# Recognition of an IS200-like transposase domain by a helical minibinder

The site on this bacterial transposase IS200-like domain-containing protein posed a mixed chemical problem. Leucines and aromatic rings lay among acidic and basic side chains, so a partner had to cover nonpolar surface while accommodating charges of both signs.

Target sequence: MVRSAREKSASGIYHVMLRGINRQDIFCDAEDYWHFLEIVKRVKESGSCIIYGYCLMENHVHLLLSERGQELAVIMKRIGTSYAWWYNKKYDRVGHLFQNRFRSEAVETEAYLLGVLRYIHHNPVKAKLSLTPELYKWSSYQAYCRGQDDFGITDTTLVLNTLNCDIESAVKQFIDFMEQKSNEQFLDDSSKERKSDVQLICEIKELLNGQALDSLQSMETRNRNEIIQRIKGKTGVTQRQIARVTGLHPSIVFKA

The starting binder, 64 residues long: LRNERGEPMTIAEKYQAIADINDALQELAFAIADILGLSEKEKRALSRALADLYHRIHKRIMSA

Folding the sequences together gives this model.
């Protein structure tokens, strides 16, 4: 009666994915993204780990990190527990925010390391949250391609030294590799393609069977919440987007 | 920088302003790419220019 142990990494490097329970959004506004990154920074600065890459998506997080004095499970518990407590306080929630087992894969080769970085940096593009990886602010891409790490989290040295001893050549090679088309699937293959506001408005009008969009504001609470829940179940929508296009207060959208 | 009440912006207000600007830049990027039918190379060039602008704005807001 032995549970499966997580794969241990000889290199000490792991690709980790942390997902919201029931696929719920874990980031609803800029403060949420920022707060998560501040927690990661504190854990990194404690000497527990080195962060090689990240991408924060609305309902899940990818991290590429190495252990450095604490086990992966402890590092992830610190990050997840701290953020869940803060999120629950902010949004007046109880219970688990994250799925209770984060997913992880050992990263043992240079090819796998680069492949993971390409995969996680392109998630926002595949989800149509960003035109290119460089424009997505909630990932580590700019730390690599531009040397700009607004949050002070990412250690680029290992990856770039793997590519070339000359830093300018390493950055160029990194960018060339990131720009190669890839259908790779690592820990998360869920579609996150974002709907435009126009597309979402059209779909909401279909749910309302021709009623005006603003009828949601005057609708009986139980019926309104049912419609909001159906909207929230759509692929590629966010609670912030729903509030924006409907005119409903964000708390109404969140609590529904 | 000052909020609508004339007080210095909080950290949370600064991050919201940065996020609003980033959202606007993303929408601009998509619109330009669609209207002009940009190639992948052209999308990257556009993105680099917008990322430069974003970084300057981010630094200015955070240092204010």
């Amino acid at each position: 009666m032995v549970r499966s142990a997580r794969e241990k990494s000889a290199s000490g490097i792991y690709h980790v994915m942390l997902r919201g329970i029931n696929r719920q959004d874990i980031f609803c506004d800029a403060e949420d993204y920022w707060h998560f990154l501040e927690i990661v920074k504190r854990v990194k600065e404690s000497g527990s780990c080195i962060i090689y890459g990240y991408c924060l998506m609305e309902n899940h997080v990818h991290l590429l990190l190495s252990e450095r004095g604490q086990e992966l499970a402890v590092i992830m518990k610190r990050i997840g527990t701290s953020y869940a407590w803060w999120y629950n306080k902010k949004y007046d929630r109880v219970g688990h925010l994250f799925q209770n087992r984060f997913r992880s894969e050992a990263v043992e080769t240079e090819a796998y390391l680069l492949g993971v970085l390409r995969y996680i940096h392109h998630n926002p593009v595949k989800a149509k949250l960003s035109l290119t990886p460089e424009l997505y602010k909630w990932s580590s891409y700019q730390a690599y391609c531009r040397g700009q790490d607004d949050f002070g989290i990412t250690d680029t040295t290992l990856v770039l030294n793997t590519l070339n001893c000359d830093i300018e050549s390493a950055v160029k090679q990194f960018i060339d590799f990131m720009e190669q088309k890839s259908n790779e699937q690592f820990l998360d293959d869920s579609s996150k393609e974002r709907k435009s506001d126009v597309q979402l408005i059209c779909e909401i009008k279909e749910l309302l069977n021709g009623q005006a969009l603003d009828s949601l504001q005057s609708m009986e609470t139980r019926n309104r919440n049912e419609i909001i829940q159906r909207i929230k179940g759509k692929t590629g929508v966010t609670q912030r987007q729903i509030a924006r296009v409907t005119g409903l207060h964000p708390s109404i959208v969140f609590k529904a | 920088l000052r909020n609508e009440r004339g007080e210095p912006m909080t950290i949370a207000e600064k991050y919201q302003a940065i996020a609003d600007i980033n959202d606007a830049l993303q929408e601009l990027a998509f619109a330009i790419a669609d209207i002009l039918g940009l190639s992948e190379k052209e999308k990257r060039a556009l993105s680099r220019a917008l990322a430069d602008l974003y970084h300057r704005i981010h630094k200015r807001i955070m240092s204010a």

Nothing here was measured experimentally; structures and binding effects alike were computed. Each round modified the incumbent, the best design so far. Residues belong to the binder unless assigned to the target.

## Round 1: Tyr30, Phe50, Arg58

Tyrosine in place of Phe30, phenylalanine in place of Leu50 and arginine in place of His58 were predicted to weaken binding. Tyr30, in the first helix, hydrogen-bonded to the target's backbone but stopped packing against target Lys128 and Leu129. In the second helix, Phe50 remained peripheral and Arg58 added a salt bridge to target Asp150. The new polar bonds may not have repaid the lost packing.

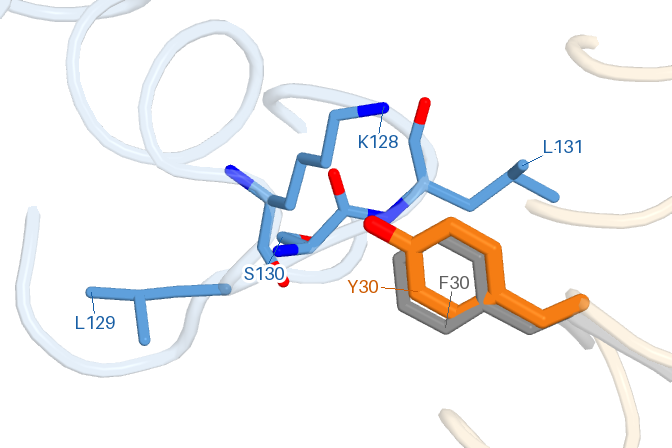
Tyrosine (orange) in place of Phe30 (gray), beside target Lys128 through Leu131 (blue). Throughout, dashed lines are the polar contacts of just the one model drawn; the description keeps to bonds found in a majority of the models.

## Round 2: Leu30, Asn48, Asp51

The calculation strongly disfavored leucine in place of Phe30, asparagine in place of Arg48 and aspartate in place of Ala51. Phe30 had covered the target loop from Lys128 to Leu131; leucine reached only Leu131. That loss plausibly outweighed Asp51's new salt bridge to target Arg146. Asn48 merely grazed target Glu134.

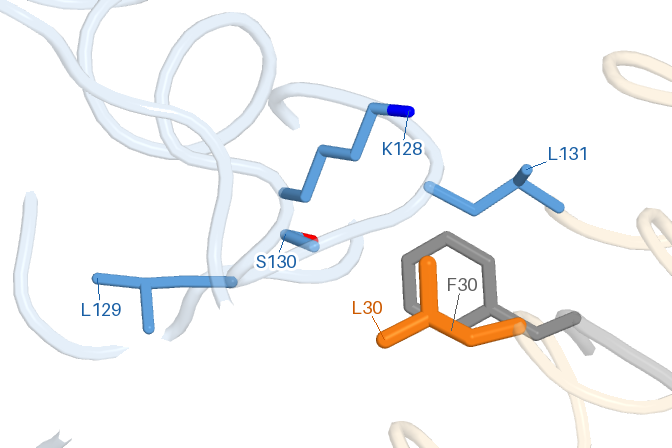
Leucine in place of Phe30, beside target Lys128 through Leu131.

## Round 3: Tyr22, Leu47, Met50

Tyrosine in place of Asn22, leucine in place of Ser47 and methionine in place of Leu50 brought a large predicted loss. No reliable complex emerged, leaving the cause uncertain, although leucine could not reproduce Ser47's hydrogen bond to target Thr132.

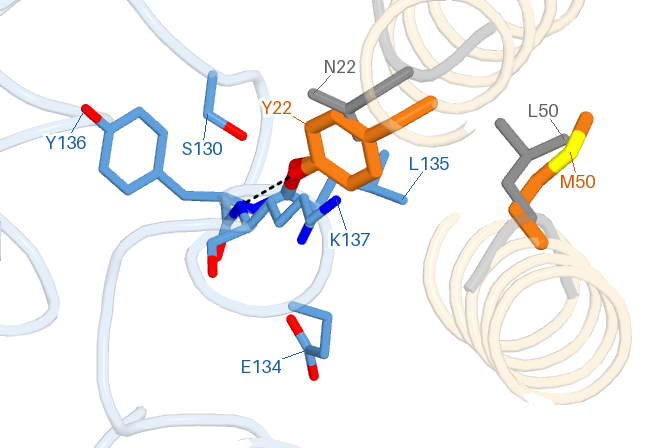
Tyrosine and methionine in place of Asn22 and Leu50, near target Leu135 and Lys137.

## Round 4: Phe15, Ala43, Tyr52

Phenylalanine in place of Tyr15, alanine in place of Lys43 and tyrosine in place of Asp52 were predicted to be severely damaging. The original residues had respectively hydrogen-bonded to target Trp34, rested against target Leu131 and paired with target Arg146. The variant could not be positioned with confidence.

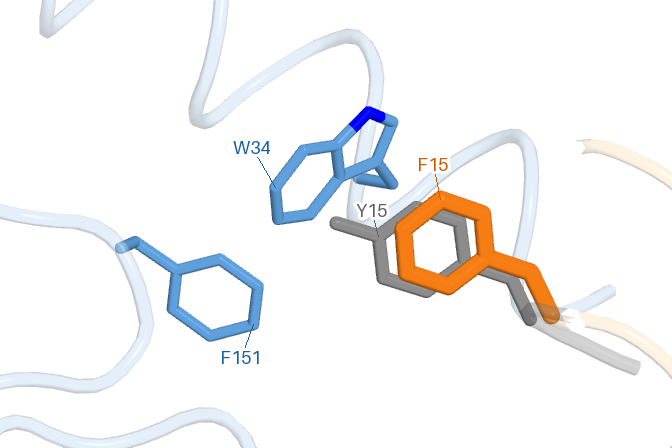
Phenylalanine in place of Tyr15, near target Trp34 and Phe151.

## Round 5: Lys26, Phe33, Lys48

Lysine in place of both Gln26 and Arg48, with phenylalanine in place of Ala33, was predicted to weaken binding greatly. Gln26 had hydrogen-bonded to target Ser130 and the backbone of target Leu135. The new arrangement was too uncertain to interpret.

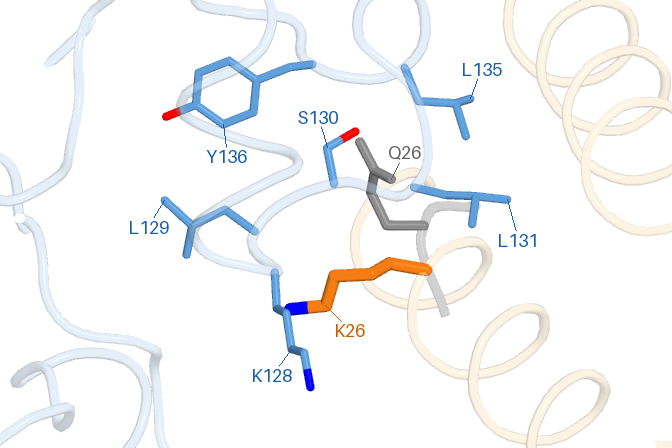
Lysine in place of Gln26, near target Ser130 and Leu135.

## Round 6: Pro27, Glu44, Lys48

Proline in place of Glu27, glutamate in place of Arg44 and lysine in place of Arg48 were disfavored by the calculation. Arg44's salt bridge to target Glu179 became a presumably repulsive meeting of acids. Proline may also have strained the first helix.

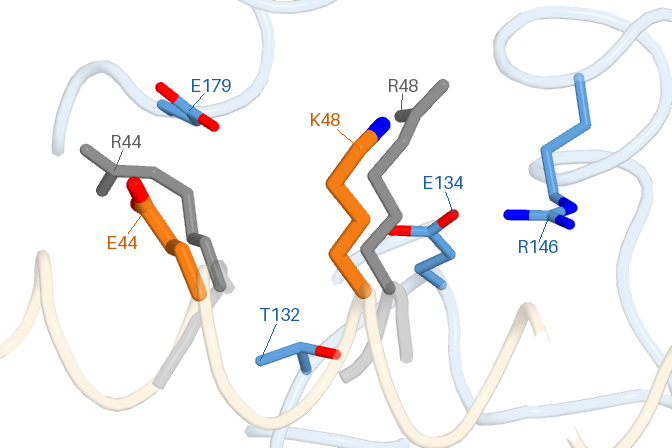
Glutamate and lysine in place of Arg44 and Arg48, near target Glu134, Arg146 and Glu179.

## Round 7: Met12, Trp15, Glu48

Methionine in place of Ala12, tryptophan in place of Tyr15 and glutamate in place of Arg48 gave a predicted loss. Met12 and Trp15 extended the packing, but the hydrogen bond to target Trp34 disappeared, and Glu48 faced target Glu134. These polar costs perhaps dominated.

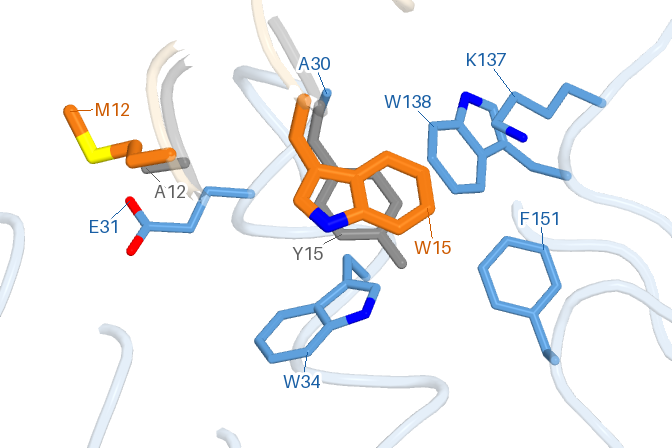
Methionine and tryptophan in place of Ala12 and Tyr15, near target Glu31, Trp34 and Phe151.

## Round 8: Phe15, Arg16

With phenylalanine in place of Tyr15 and arginine in place of Gln16, predicted binding weakened sharply. Phe15 still lay against target Trp34 but lacked the hydrogen-bonding hydroxyl, while Arg16 only brushed target His249. His55 also lost contact with target Gln148. Neither substitution could be blamed alone.

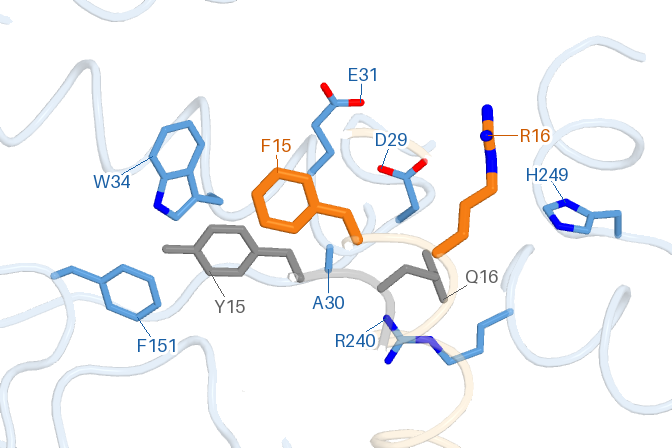
Phenylalanine and arginine in place of Tyr15 and Gln16, near target Trp34 and His249.

## Round 9: Gly20, Arg43, Asp44

Glycine in place of Asp20, arginine in place of Lys43 and aspartate in place of Arg44 were heavily disfavored by the calculation. Arg43 preserved packing against target Leu131, but salt bridges to target Arg240 and Glu179 vanished, and Asp44 probably repelled the latter.

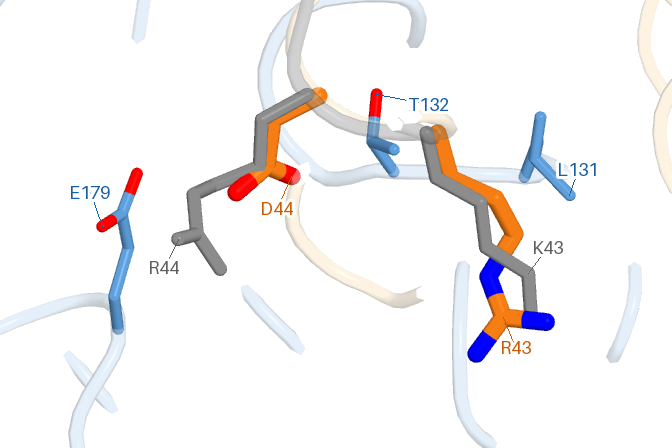
Arginine and aspartate in place of Lys43 and Arg44, near target Leu131 and Glu179.

## Round 10: Val18, Asn20, Asp54

Valine in place of Ile18, asparagine in place of Asp20 and aspartate in place of Tyr54 were predicted to strengthen binding, and all three entered the incumbent. Asp54 replaced tyrosine's hydrogen bond and packing with a salt bridge to target Lys137, against which Val18 now settled. Arg48 also paired with target Glu179. Together these apparently outweighed the loss of Asp20's bridge to target Arg240.

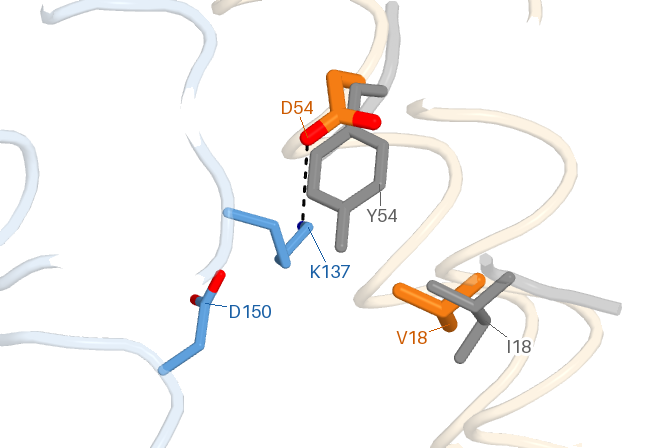
Valine and aspartate in place of Ile18 and Tyr54, near target Lys137 and Asp150.

## Round 11: Gly19, Ile62

Glycine in place of Ala19 and isoleucine in place of Met62 produced a predicted gain and were carried forward. Neither made substantial target contact, but Gln16 gained packing against target Ala30 and a hydrogen bond to the backbone of target Glu31. Removing alanine's methyl group may have allowed a closer approach.

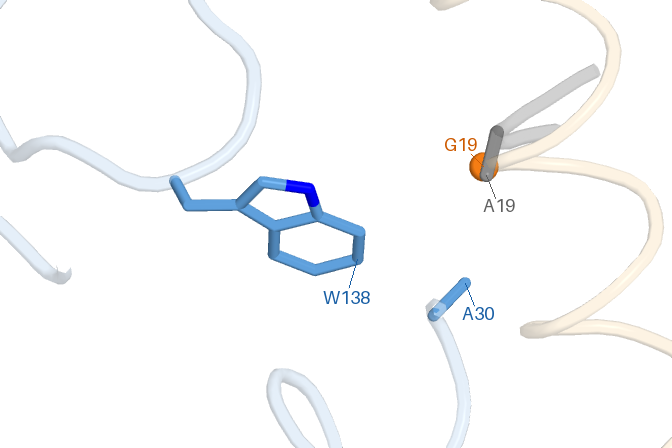
Glycine in place of Ala19, near target Ala30 and Trp138.

## Round 12: Trp15, Asn46

The calculation disfavored tryptophan in place of Tyr15 combined with asparagine in place of Leu46. The larger ring reached target Trp138, yet Gln16 lost its new contacts, possibly through crowding. Asn46 gave up leucine's glancing contact with target Leu131.

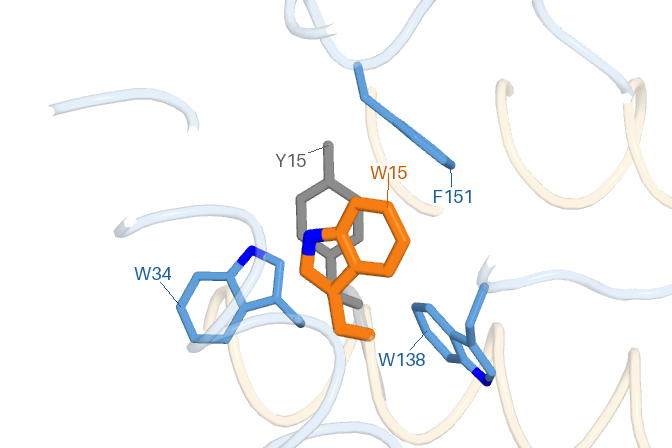
Tryptophan in place of Tyr15, near target Trp34, Trp138 and Phe151.

## Round 13: Asp48, Glu54

Aspartate in place of Arg48 and glutamate in place of Asp54 were predicted to be damaging. Position 48 traded its bridge to target Glu179 for one to target Arg146, but risked repulsion from target Glu134. The longer Glu54 kept its bridge to target Lys137 while approaching another acid, target Asp150.

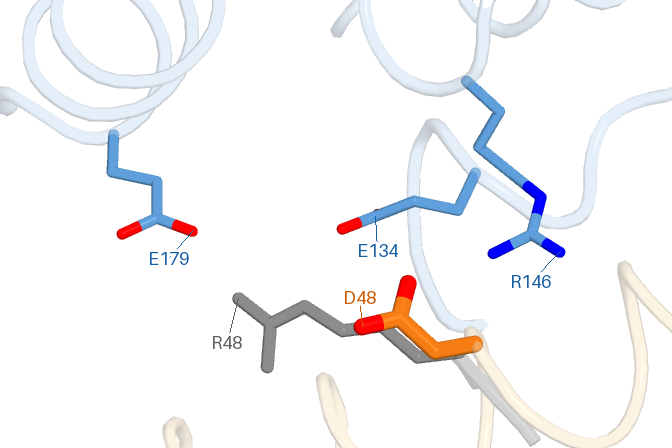
Aspartate in place of Arg48, near target Glu134, Arg146 and Glu179.

## Round 14: Lys27, Arg46

Lysine in place of Glu27 and arginine in place of Leu46 led to a predicted loss. Glu27 had formed a salt bridge with target Arg244 in the incumbent, whereas neither replacement engaged the target steadily. The charge reversal likely contributed.

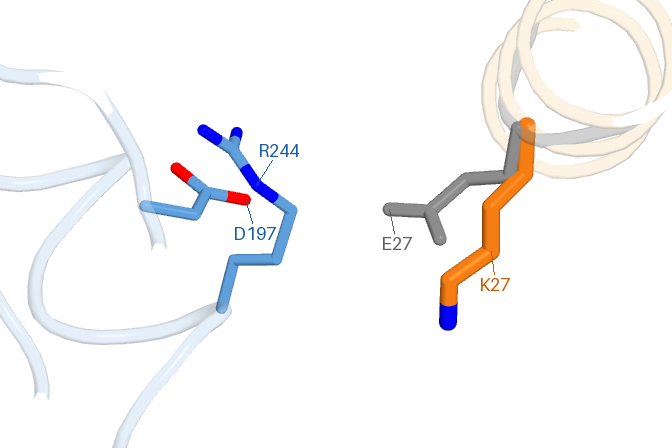
Lysine in place of Glu27, with target Asp197 and Arg244.

## Round 15: Glu15, Gly22, Asn33

Glutamate in place of Tyr15, glycine in place of Asn22 and asparagine in place of Ala33 were predicted to weaken binding. Glu15 lost packing against target Phe151 and sat near the like charge of target Glu31. Gly22 forfeited a hydrogen bond to the backbone of target Leu135, while Asn33 still touched target Leu131.

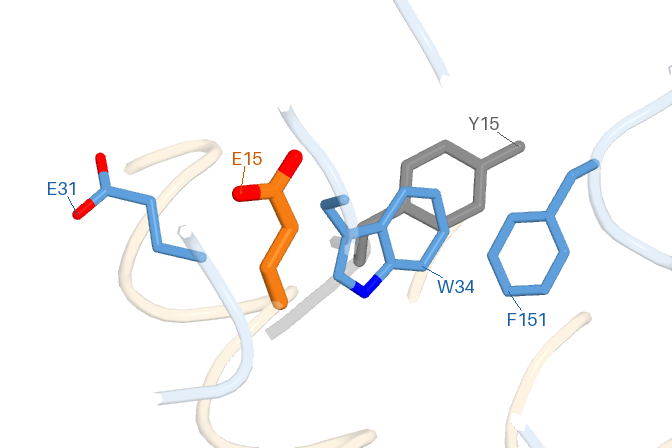
Glutamate in place of Tyr15, near target Glu31, Trp34 and Phe151.

## Round 16: Glu26, Thr59

Glutamate in place of Gln26 and threonine in place of Lys59 were predicted to be tolerated, with little change, and the incumbent stayed. Glu26 kept the hydrogen bond to target Ser130 and switched backbone partners from target Leu135 to Tyr136. Thr59 lost a salt bridge to target Asp150, perhaps offset by Leu25's new packing against target Leu135.

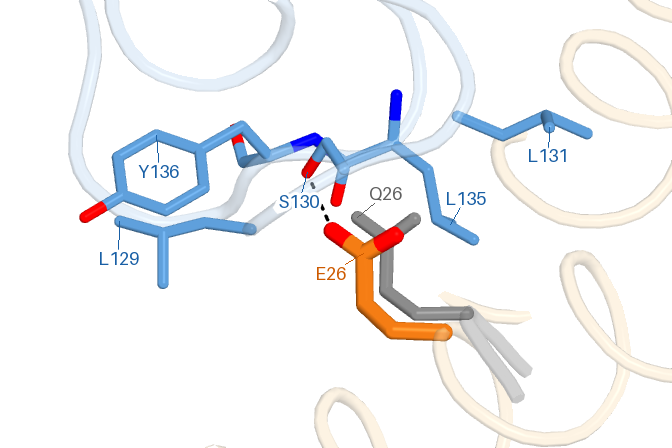
Glutamate in place of Gln26, near target Ser130, Leu135 and Tyr136.

## What the target wants from a binder

The best design came from round 11 and carried Val18, Gly19, Asn20, Asp54 and Ile62. Its interface was confidently modelled, and the calculation strongly favored it over the start.

Final sequence: LRNERGEPMTIAEKYQAVGNINDALQELAFAIADILGLSEKEKRALSRALADLDHRIHKRIISA

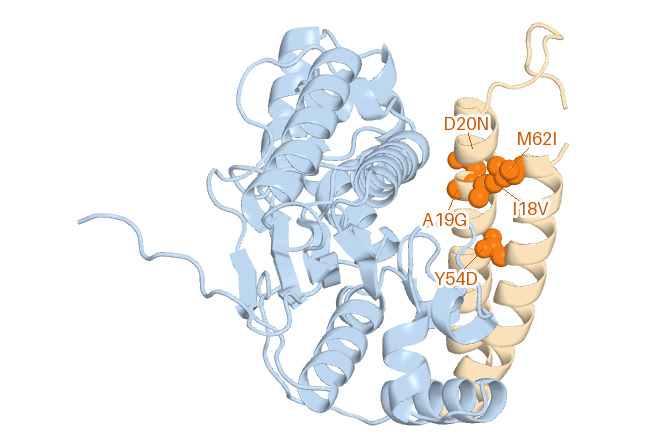
The final complex, with the target pale blue, the binder pale orange and substituted side chains as orange spheres.

Because substitutions came in groups, individual preferences remained inferences. On the first helix, the predictions favored tyrosine at 15 against target Trp34 and Phe151, phenylalanine at 30 across the target's Lys128–Leu131 loop, hydrogen-bonding side chains at 22 and 26, and compact residues at 18 and 19. On the second, they favored keeping Ser47's hydroxyl beside target Thr132.

Around these contacts, they favored complementary charges: Glu27, Asp52 and Asp54 opposite target Arg244, Arg146 and Lys137, respectively, and Arg44 and Arg48 opposite target Glu179. They disfavored designs that put acids at 44 or 48, reversed the charge at 27, or replaced Tyr15 or Phe30, even with another aromatic ring.